# Shaping a nanobody against an HPt domain-containing protein

The target was an HPt domain-containing protein from Robiginitomaculum sp.

Target sequence, possibly one domain of the protein: MFEDDDFELPDDLAAMADAAGAALAGMGEEFAAGAEGDAGALKGHLEKAAQSVDDEGFQQNMARAFGIAHDLKGQGSTFGYNLVTEIAGHLCTLTRPQNNPGRETLPQIQVCAQALLDVLAGRIDGDGGTIGVRLRETLGIG

Starting nanobody, numbered sequentially along the chain: DVQLQESGGGLVQAGGSLRLSCAASGSTLSDYYVGWWRQAPGKEREFVARIGDDGSTYLADSVKGRFTISIDSAENTLALQMNRLKPEDTAVYYCFAFKFGSYWGQGTQVTVSS

Folding the sequences together gives this model.
């Protein structure tokens, strides 16, 4: 941060700092809007998995849900949505193909996916404060 | 559980102002993340603005500088002051509240004529 002196603080530097802050804020909103679409697609894959009549369709949709969760986990904290990263991380654990999740796990997974949608719809950034604490407890996130 | 009821929608000329209200019963709104979404005909829902349980506000870029969101704790109502309205602001506006689950109002129509 530059301090004022006899030399006028260049308006360019103040404007550049403001523009950088605005760009970072814009990246957070751009992330949230895109992530909400991704969370909807994730939830859509879980619904398709629930309707699948065969194991191939079920596993394919669960794997796609995992992929979306993995991407959101990787991005959330970077864009100021730490709670998103935590919920998406939990979804990754629940949907990980190597764990071969069965149909009996879908209700728990769908609750987590809905929580992810709700957090994004509410633009609950950061760690979510008091609501974040209660969400972690409800979803079983340590 | 919280029940939400929107009001204040209507027809307004471009450049005009409108104030939406969302009355809550069953719970205190300041304990929730509360806000507004909107949906124009044939379009997906769009985030408008919200207030967090810590009082922090967050507005979509498309409404910054024109819309203000506030809570009246005494009346337990959420308000959206909309200034310099544009035809693009035409939509059904939904109040929402989130704490352990999400709660939505039934919506109020805002129509901005040119």
């Amino acid at each position: 941060m530059f301090e004022d002196d006899d030399f006028e603080l260049p308006d360019d530097l103040a404007a550049m700092a403001d523009a950088a802050g605005a760009a970072l804020a814009g990246m957070g909103e751009e992330f949230a809007a895109g992530a909400e679409g991704d969370a909807g697609a994730l939830k859509g894959h879980l619904e398709k998995a629930a309707q699948s009549v065969d194991d191939e369709g079920f596993q394919q949709n669960m794997a796609r849900a995992f992929g979306i969760a993995h991407d959101l986990k990787g991005q959330g904290s970077t864009f100021g949505y730490n709670l998103v990263t935590e919920i998406a991380g939990h979804l990754c654990t629940l949907t990980r193909p190597q764990n071969n999740p069965g149909r009996e796990t879908l209700p728990q997974i769908q609750v987590c996916a809905q929580a992810l949608l709700d957090v994004l719809a509410g633009r609950i950034d950061g760690d979510g404060g008091t609501i974040g604490v209660r969400l972690r407890e409800t979803l079983g996130i340590g | 559980d919280v029940q939400l009821q929107e009001s204040g929608g209507g027809l307004v000329q471009a450049g005009g102002s409108l104030r939406l209200s969302c009355a809550a019963s069953g719970s205190t709104l300041s304990d929730y993340y509360v806000g507004w979404w909107r949906q124009a005909p044939g379009k997906e829902r769009e985030f408008v603005a919200r207030i967090g349980d810590d009082g922090s506000t967050y507005l979509a870029d498309s409404v910054k500088g024109r819309f203000t969101i506030s809570i009246d704790s005494a009346e337990n109502t959420l308000a959206l002051q909309m200034n310099r309205l544009k035809p693009e602001d035409t939509a059904v506006y939904y109040c929402f509240a989130f704490k352990f689950g999400s709660y939505w109002g039934q919506g109020t129509q805002v129509t901005v004529s040119s």

Every structure and binding effect described here was predicted by computer rather than measured.

## The CDR3 loop

The first round made the substitution F100V in the binder's CDR3, and computed binding held about level. Phe100 had rested against the target's Arg134, whereas the smaller valine only grazed Asp118, Leu135 and Thr138. The binder's Asp53 also lost touch with target Ile131. The aromatic ring seemed dispensable, but the starting design remained the current lead.

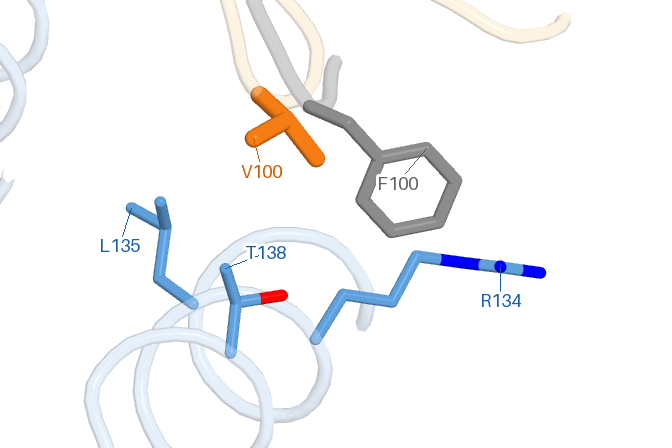
F100V is shown with the old side chain in gray, the new one in orange, and target Arg134, Leu135 and Thr138 in blue. Here and below, any dashes link polar atoms that lie close in one sampled model; some don't hold up in repeat predictions, and the text doesn't count them.

Round two paired F98R with K99R in the same loop, and computed binding went down. Phe98 had lain against the target's Asp118, Ile124, Ile131 and Leu135, while Lys99 touched Ile131 near the like-charged Arg134. The variant could not be placed reliably and was dropped. A charge among those hydrophobic residues may have been costly, but the two effects could not be separated.

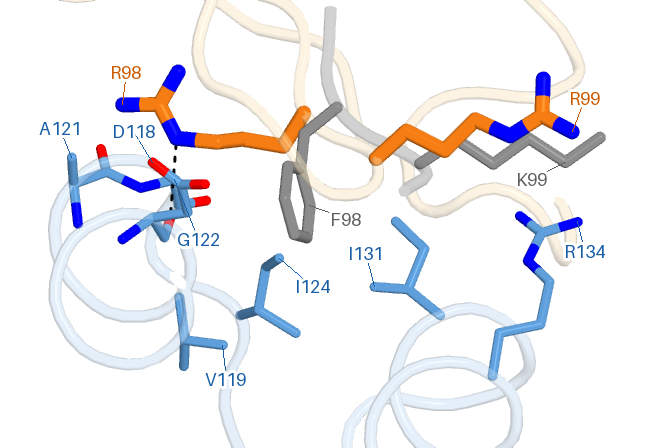
F98R and K99R are shown with target residues including Asp118, Ile124, Ile131 and Arg134.

With G101S, also in CDR3, computed binding fell. Gly101 had made no consistent target contact, and the serine variant had no dependable bound structure, so contacts did not explain the loss. Glycine, which was retained, may have allowed a loop shape that other residues adopt less easily.

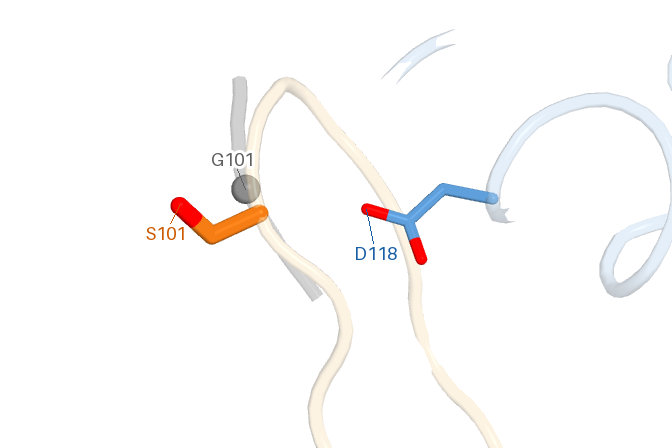
G101S is shown beside target Asp118.

## CDR1 and CDR3 around the target's Ile124

Round four combined Y33V in CDR1 with F100V in CDR3, and computed binding went up. Tyr33 had contacted the target's Ile124 and Ile131, while Val33 kept only Ile124. Position 100 traded target Arg134 for Thr138, and the binder's Lys99 now leaned on Arg134. Since F100V alone had changed little, the gain probably depended on Y33V, whose compact side chain may have fitted the aliphatic surface better. Both substitutions entered the current lead.

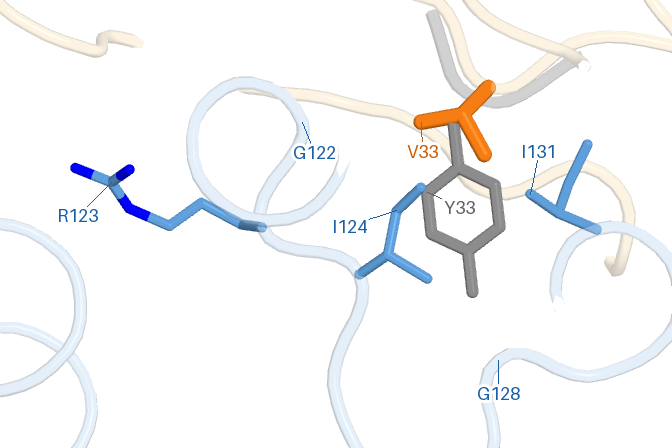
Y33V is shown with target residues including Gly122, Ile124 and Ile131.

Next came F98V in CDR3, which raised computed binding. The phenylalanine had reached the target's Asp118, Val119, Ile124, Ile131 and Leu135, but valine met only Asp118. Elsewhere, binder Val33 gained target Gly122 and Ile131, and binder Val100 gained Leu135, although Lys99 left Ile131. Removing the ring plausibly let neighboring side chains settle closer to the target. Val98 was carried forward.

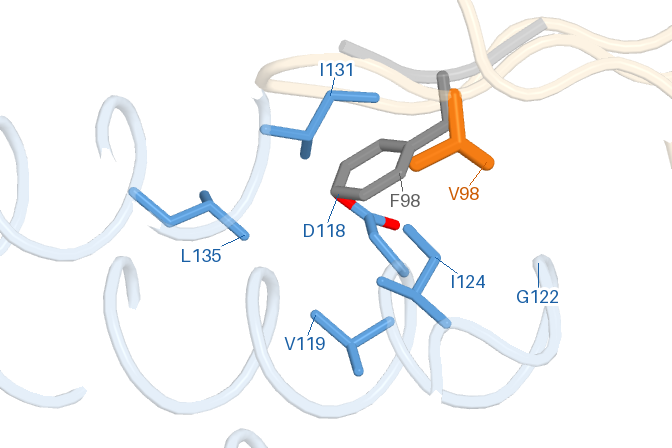
F98V is shown with target residues including Asp118, Ile124, Ile131 and Leu135.

Round six tried V98G at the same position, and computed binding dropped sharply. Valine had sat against target Asp118, whereas the glycine variant gave no trustworthy complex. Losing the side chain altogether may have left a gap or made the loop too flexible, and valine stayed.

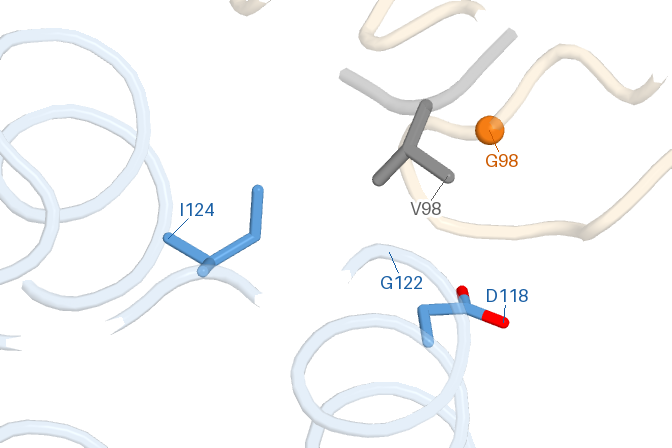
V98G is shown with target Asp118, Gly122 and Ile124.

## CDR2 and its CDR3 neighbors

The substitution D53N in CDR2 sent computed binding far down. Asp53 had rested on target Ile131, and no reliable arrangement emerged for the variant. Asparagine is nearly the same size but neutral, which suggested that the negative charge mattered, although a contact with isoleucine could not explain why. The current lead kept Asp53.

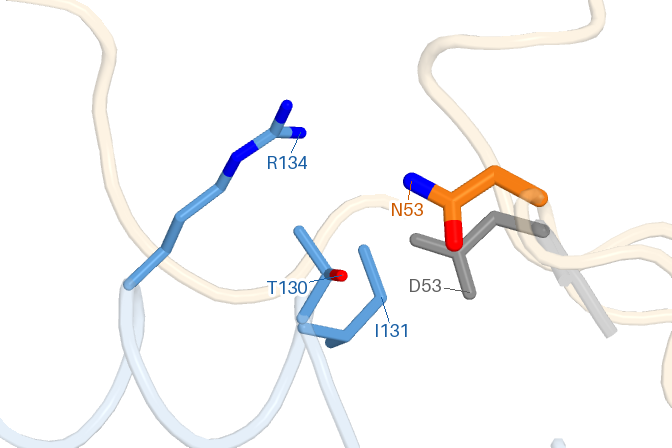
D53N is shown with target Thr130, Ile131 and Arg134.

In round eight, Y58L in CDR2 moved computed binding up. Tyr58 had hydrogen-bonded to the target's Glu29 and lain against Arg123, and leucine kept only the Arg123 contact. Nonpolar contact with the arginine's long side chain was perhaps what counted here, since an exposed hydrogen bond competes with water and often adds little. Leu58 joined the current lead.

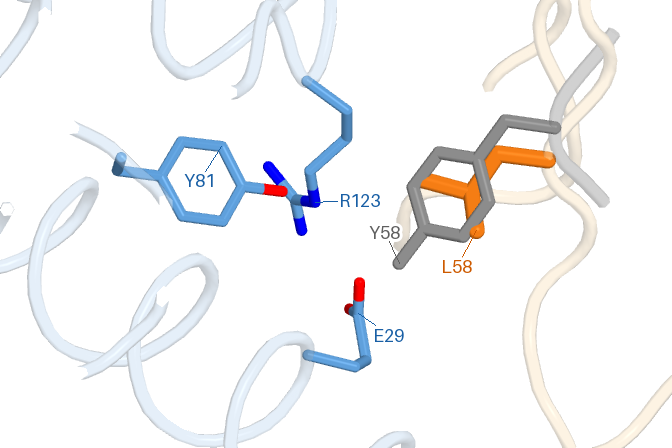
Y58L is shown with target Glu29, Tyr81 and Arg123.

Round nine introduced D53M in CDR2, and computed binding fell steeply. Methionine kept the contact with target Ile131 and added Thr130, while the backbone of binder Gly101 gained a hydrogen bond to Asp118. However, the binder's Arg50 lost its hydrogen bond to the target's Gly122 backbone, and its Phe96 and Ser102 no longer pressed against Ala121 and Asp118, respectively. The longer, uncharged side chain appeared to unsettle the wider interface, and it was not adopted.

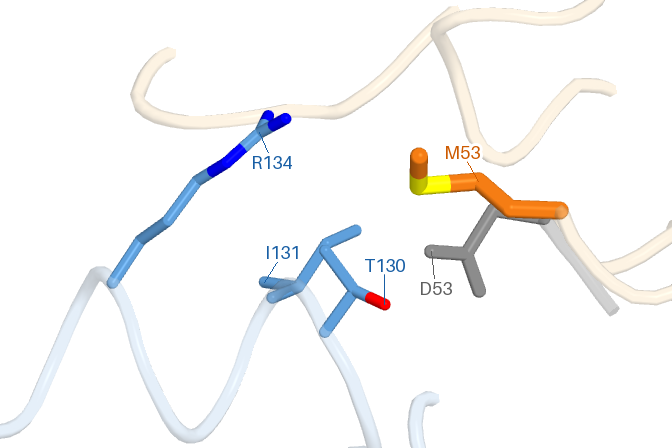
D53M is shown with target Thr130, Ile131 and Arg134.

When R50K in CDR2 was combined with G101K in CDR3, computed binding went down by a large margin. Arg50 had hydrogen-bonded to the backbone of the target's Gly122 and Arg123 and formed a salt bridge with Asp125, while Gly101 only brushed Asp118. The variant could not be positioned with confidence. This round alone could not assign the loss to either substitution, and neither was kept.

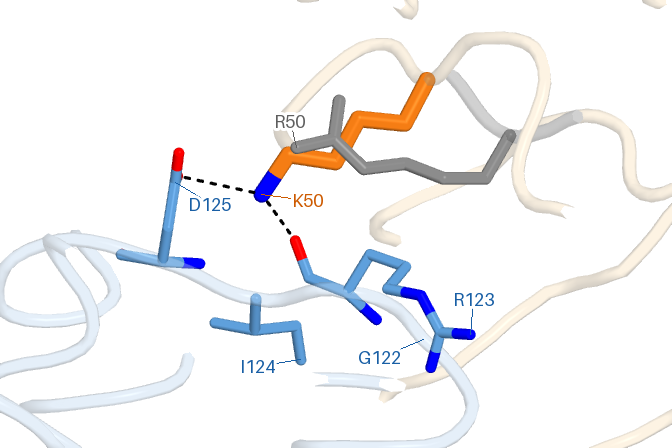
R50K is shown with target Gly122, Arg123, Ile124 and Asp125.

D53W followed in CDR2, and computed binding plunged. Where aspartate had touched target Ile131, tryptophan yielded no credible bound model and was discarded. Its bulk may have interfered, but it also shared the loss of negative charge with asparagine and methionine.

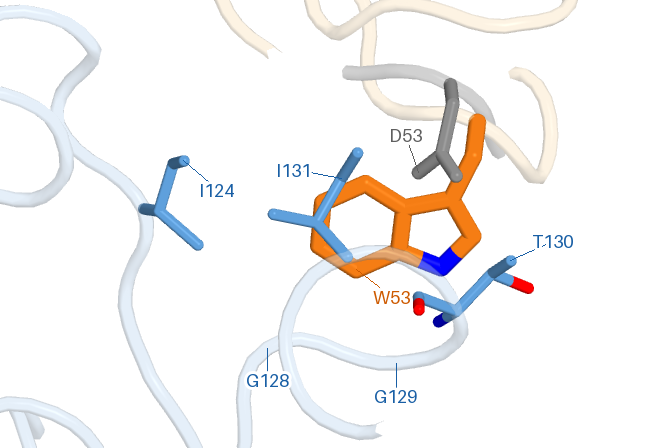
D53W is shown with target residues including Ile124, Thr130 and Ile131.

Round twelve tested R50K by itself, and computed binding sank far below that of the current lead. Lysine lay against target Arg123 and still hydrogen-bonded to its backbone, but the Gly122 hydrogen bond and the Asp125 salt bridge were gone. A positive charge alone was apparently insufficient. Arginine's broad guanidinium group can engage several partners in a geometry that lysine's single amino group cannot match, and Arg50 was retained.

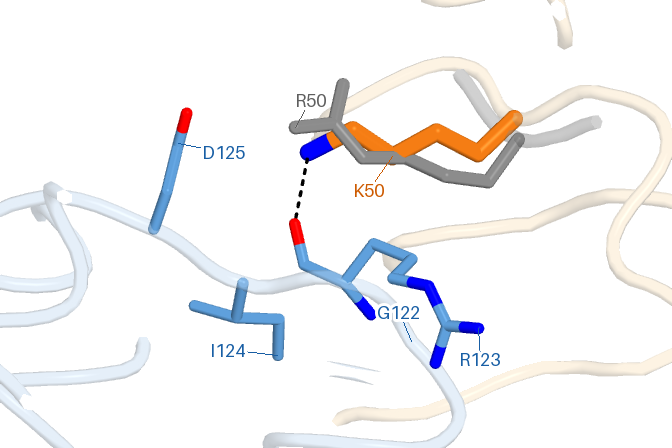
R50K is shown beside the target stretch from Gly122 to Asp125.

Together, D53G in CDR2 and G101S in CDR3 lowered computed binding greatly. Asp53 had contacted target Ile131 and Gly101 had skimmed Asp118, but the variant's placement was too uncertain to describe. G101S had already been unfavorable alone, as had other replacements of Asp53, so both may have contributed. The current lead was unchanged.

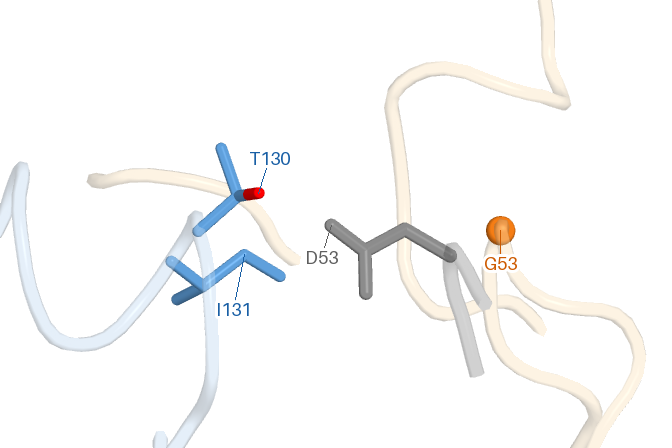
D53G is shown with target Thr130 and Ile131.

## The loops facing the target's Asp118, Ile131 and Arg134

Round fourteen made V98W in CDR3, and computed binding went down heavily. In the current lead, Val98 touched the target's Asp118 and Ile124, whereas the tryptophan variant had no reliable fit. Given that valine had outperformed phenylalanine, the still larger indole probably crowded the site. Valine remained.

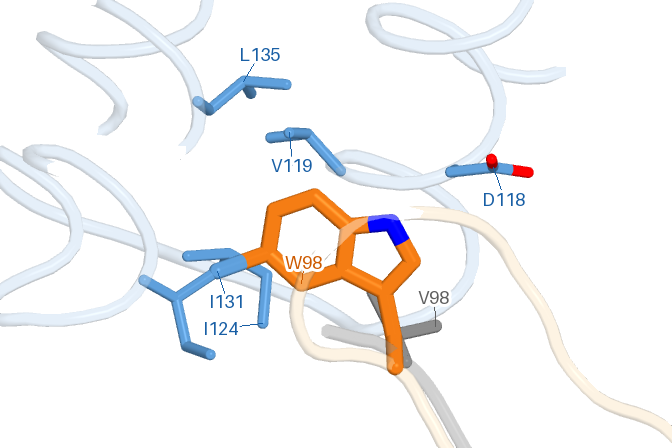
V98W is shown with target residues including Asp118, Ile124, Ile131 and Leu135.

With K99A in CDR3, computed binding rose. Lys99 had held its positive charge close to the target's Arg134, while alanine carried no charge and tucked against Ile131. Relief of that repulsion likely outweighed the loss of a contact between binder Phe96 and target Ala121. Ala99 became part of the current lead.

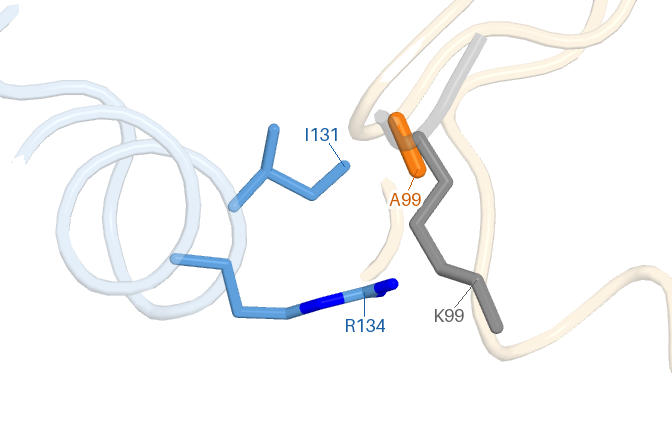
K99A is shown with target Ile131 and Arg134.

Round sixteen joined D31F in CDR1 to V98Y in CDR3, and computed binding declined sharply. Asp31 had lightly touched the target's Ile131 and Arg134, but Phe31 found no consistent partner. Tyr98 kept target Asp118 and added Ile124 and Ile131, and binder Phe96 regained Ala121. Meanwhile, the binder's Arg50 lost its hydrogen bond to the Gly122 backbone, Ala99 left Ile131, and Val100 left Leu135. A ring at position 98 may again have held its neighbors away, though D31F could not be ruled out as a cause. Neither substitution was kept.

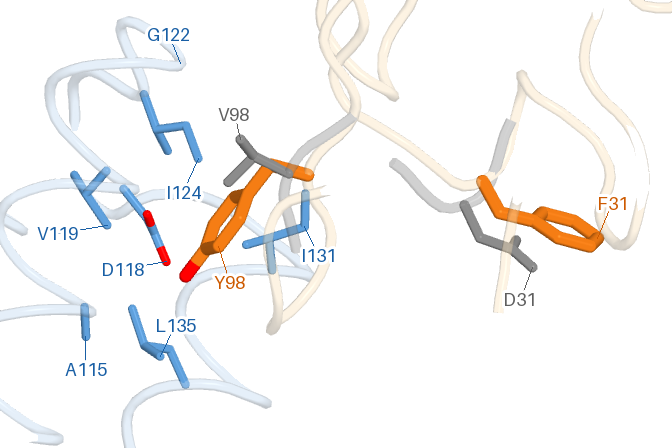
V98Y and D31F are shown with target residues including Asp118, Ile124, Ile131 and Leu135.

## The whole interface

The best design came from round fifteen and carried Y33V, Y58L, F98V, K99A and F100V. Its computed binding was far above that of the starting nanobody, and its interface was predicted with confidence.

Final sequence: DVQLQESGGGLVQAGGSLRLSCAASGSTLSDYVVGWWRQAPGKEREFVARIGDDGSTLLADSVKGRFTISIDSAENTLALQMNRLKPEDTAVYYCFAVAVGSYWGQGTQVTVSS

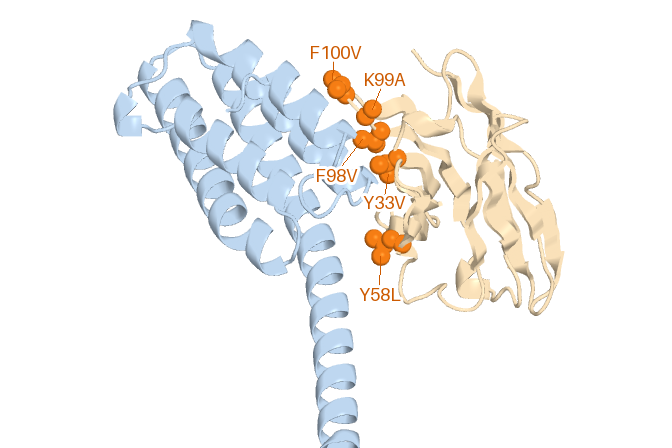
The final complex is shown with the target in pale blue, the binder in pale orange, and the side chains that differ from the start as orange spheres.

The predictions favored a binder that held the target's Gly122 to Asp125 stretch with arginine at position 50, through backbone hydrogen bonds and a salt bridge. They also favored aspartate at binder position 53, possibly for its charge, and glycine at 101, possibly for its backbone freedom. The binder's Trp37, Phe47, Phe96 and Trp104 lined the target from Ala121 to Arg123, and its Ser102 hydrogen-bonded to Asp118, but these positions were never varied.

Around that core, the predictions preferred modest nonpolar side chains on the binder: valine at 33 against target Ile124 and Ile131, leucine at 58 against Arg123, valine at 98 beside Asp118, and alanine at 99 on Ile131. Valine at 100 reached Arg134, Leu135 and Thr138, though alone it had brought no clear gain. The predictions argued against lysine at 50, replacing Asp53, serine at 101, either an aromatic ring or glycine at 98, and a positive charge at 99 beside the target's Arg134.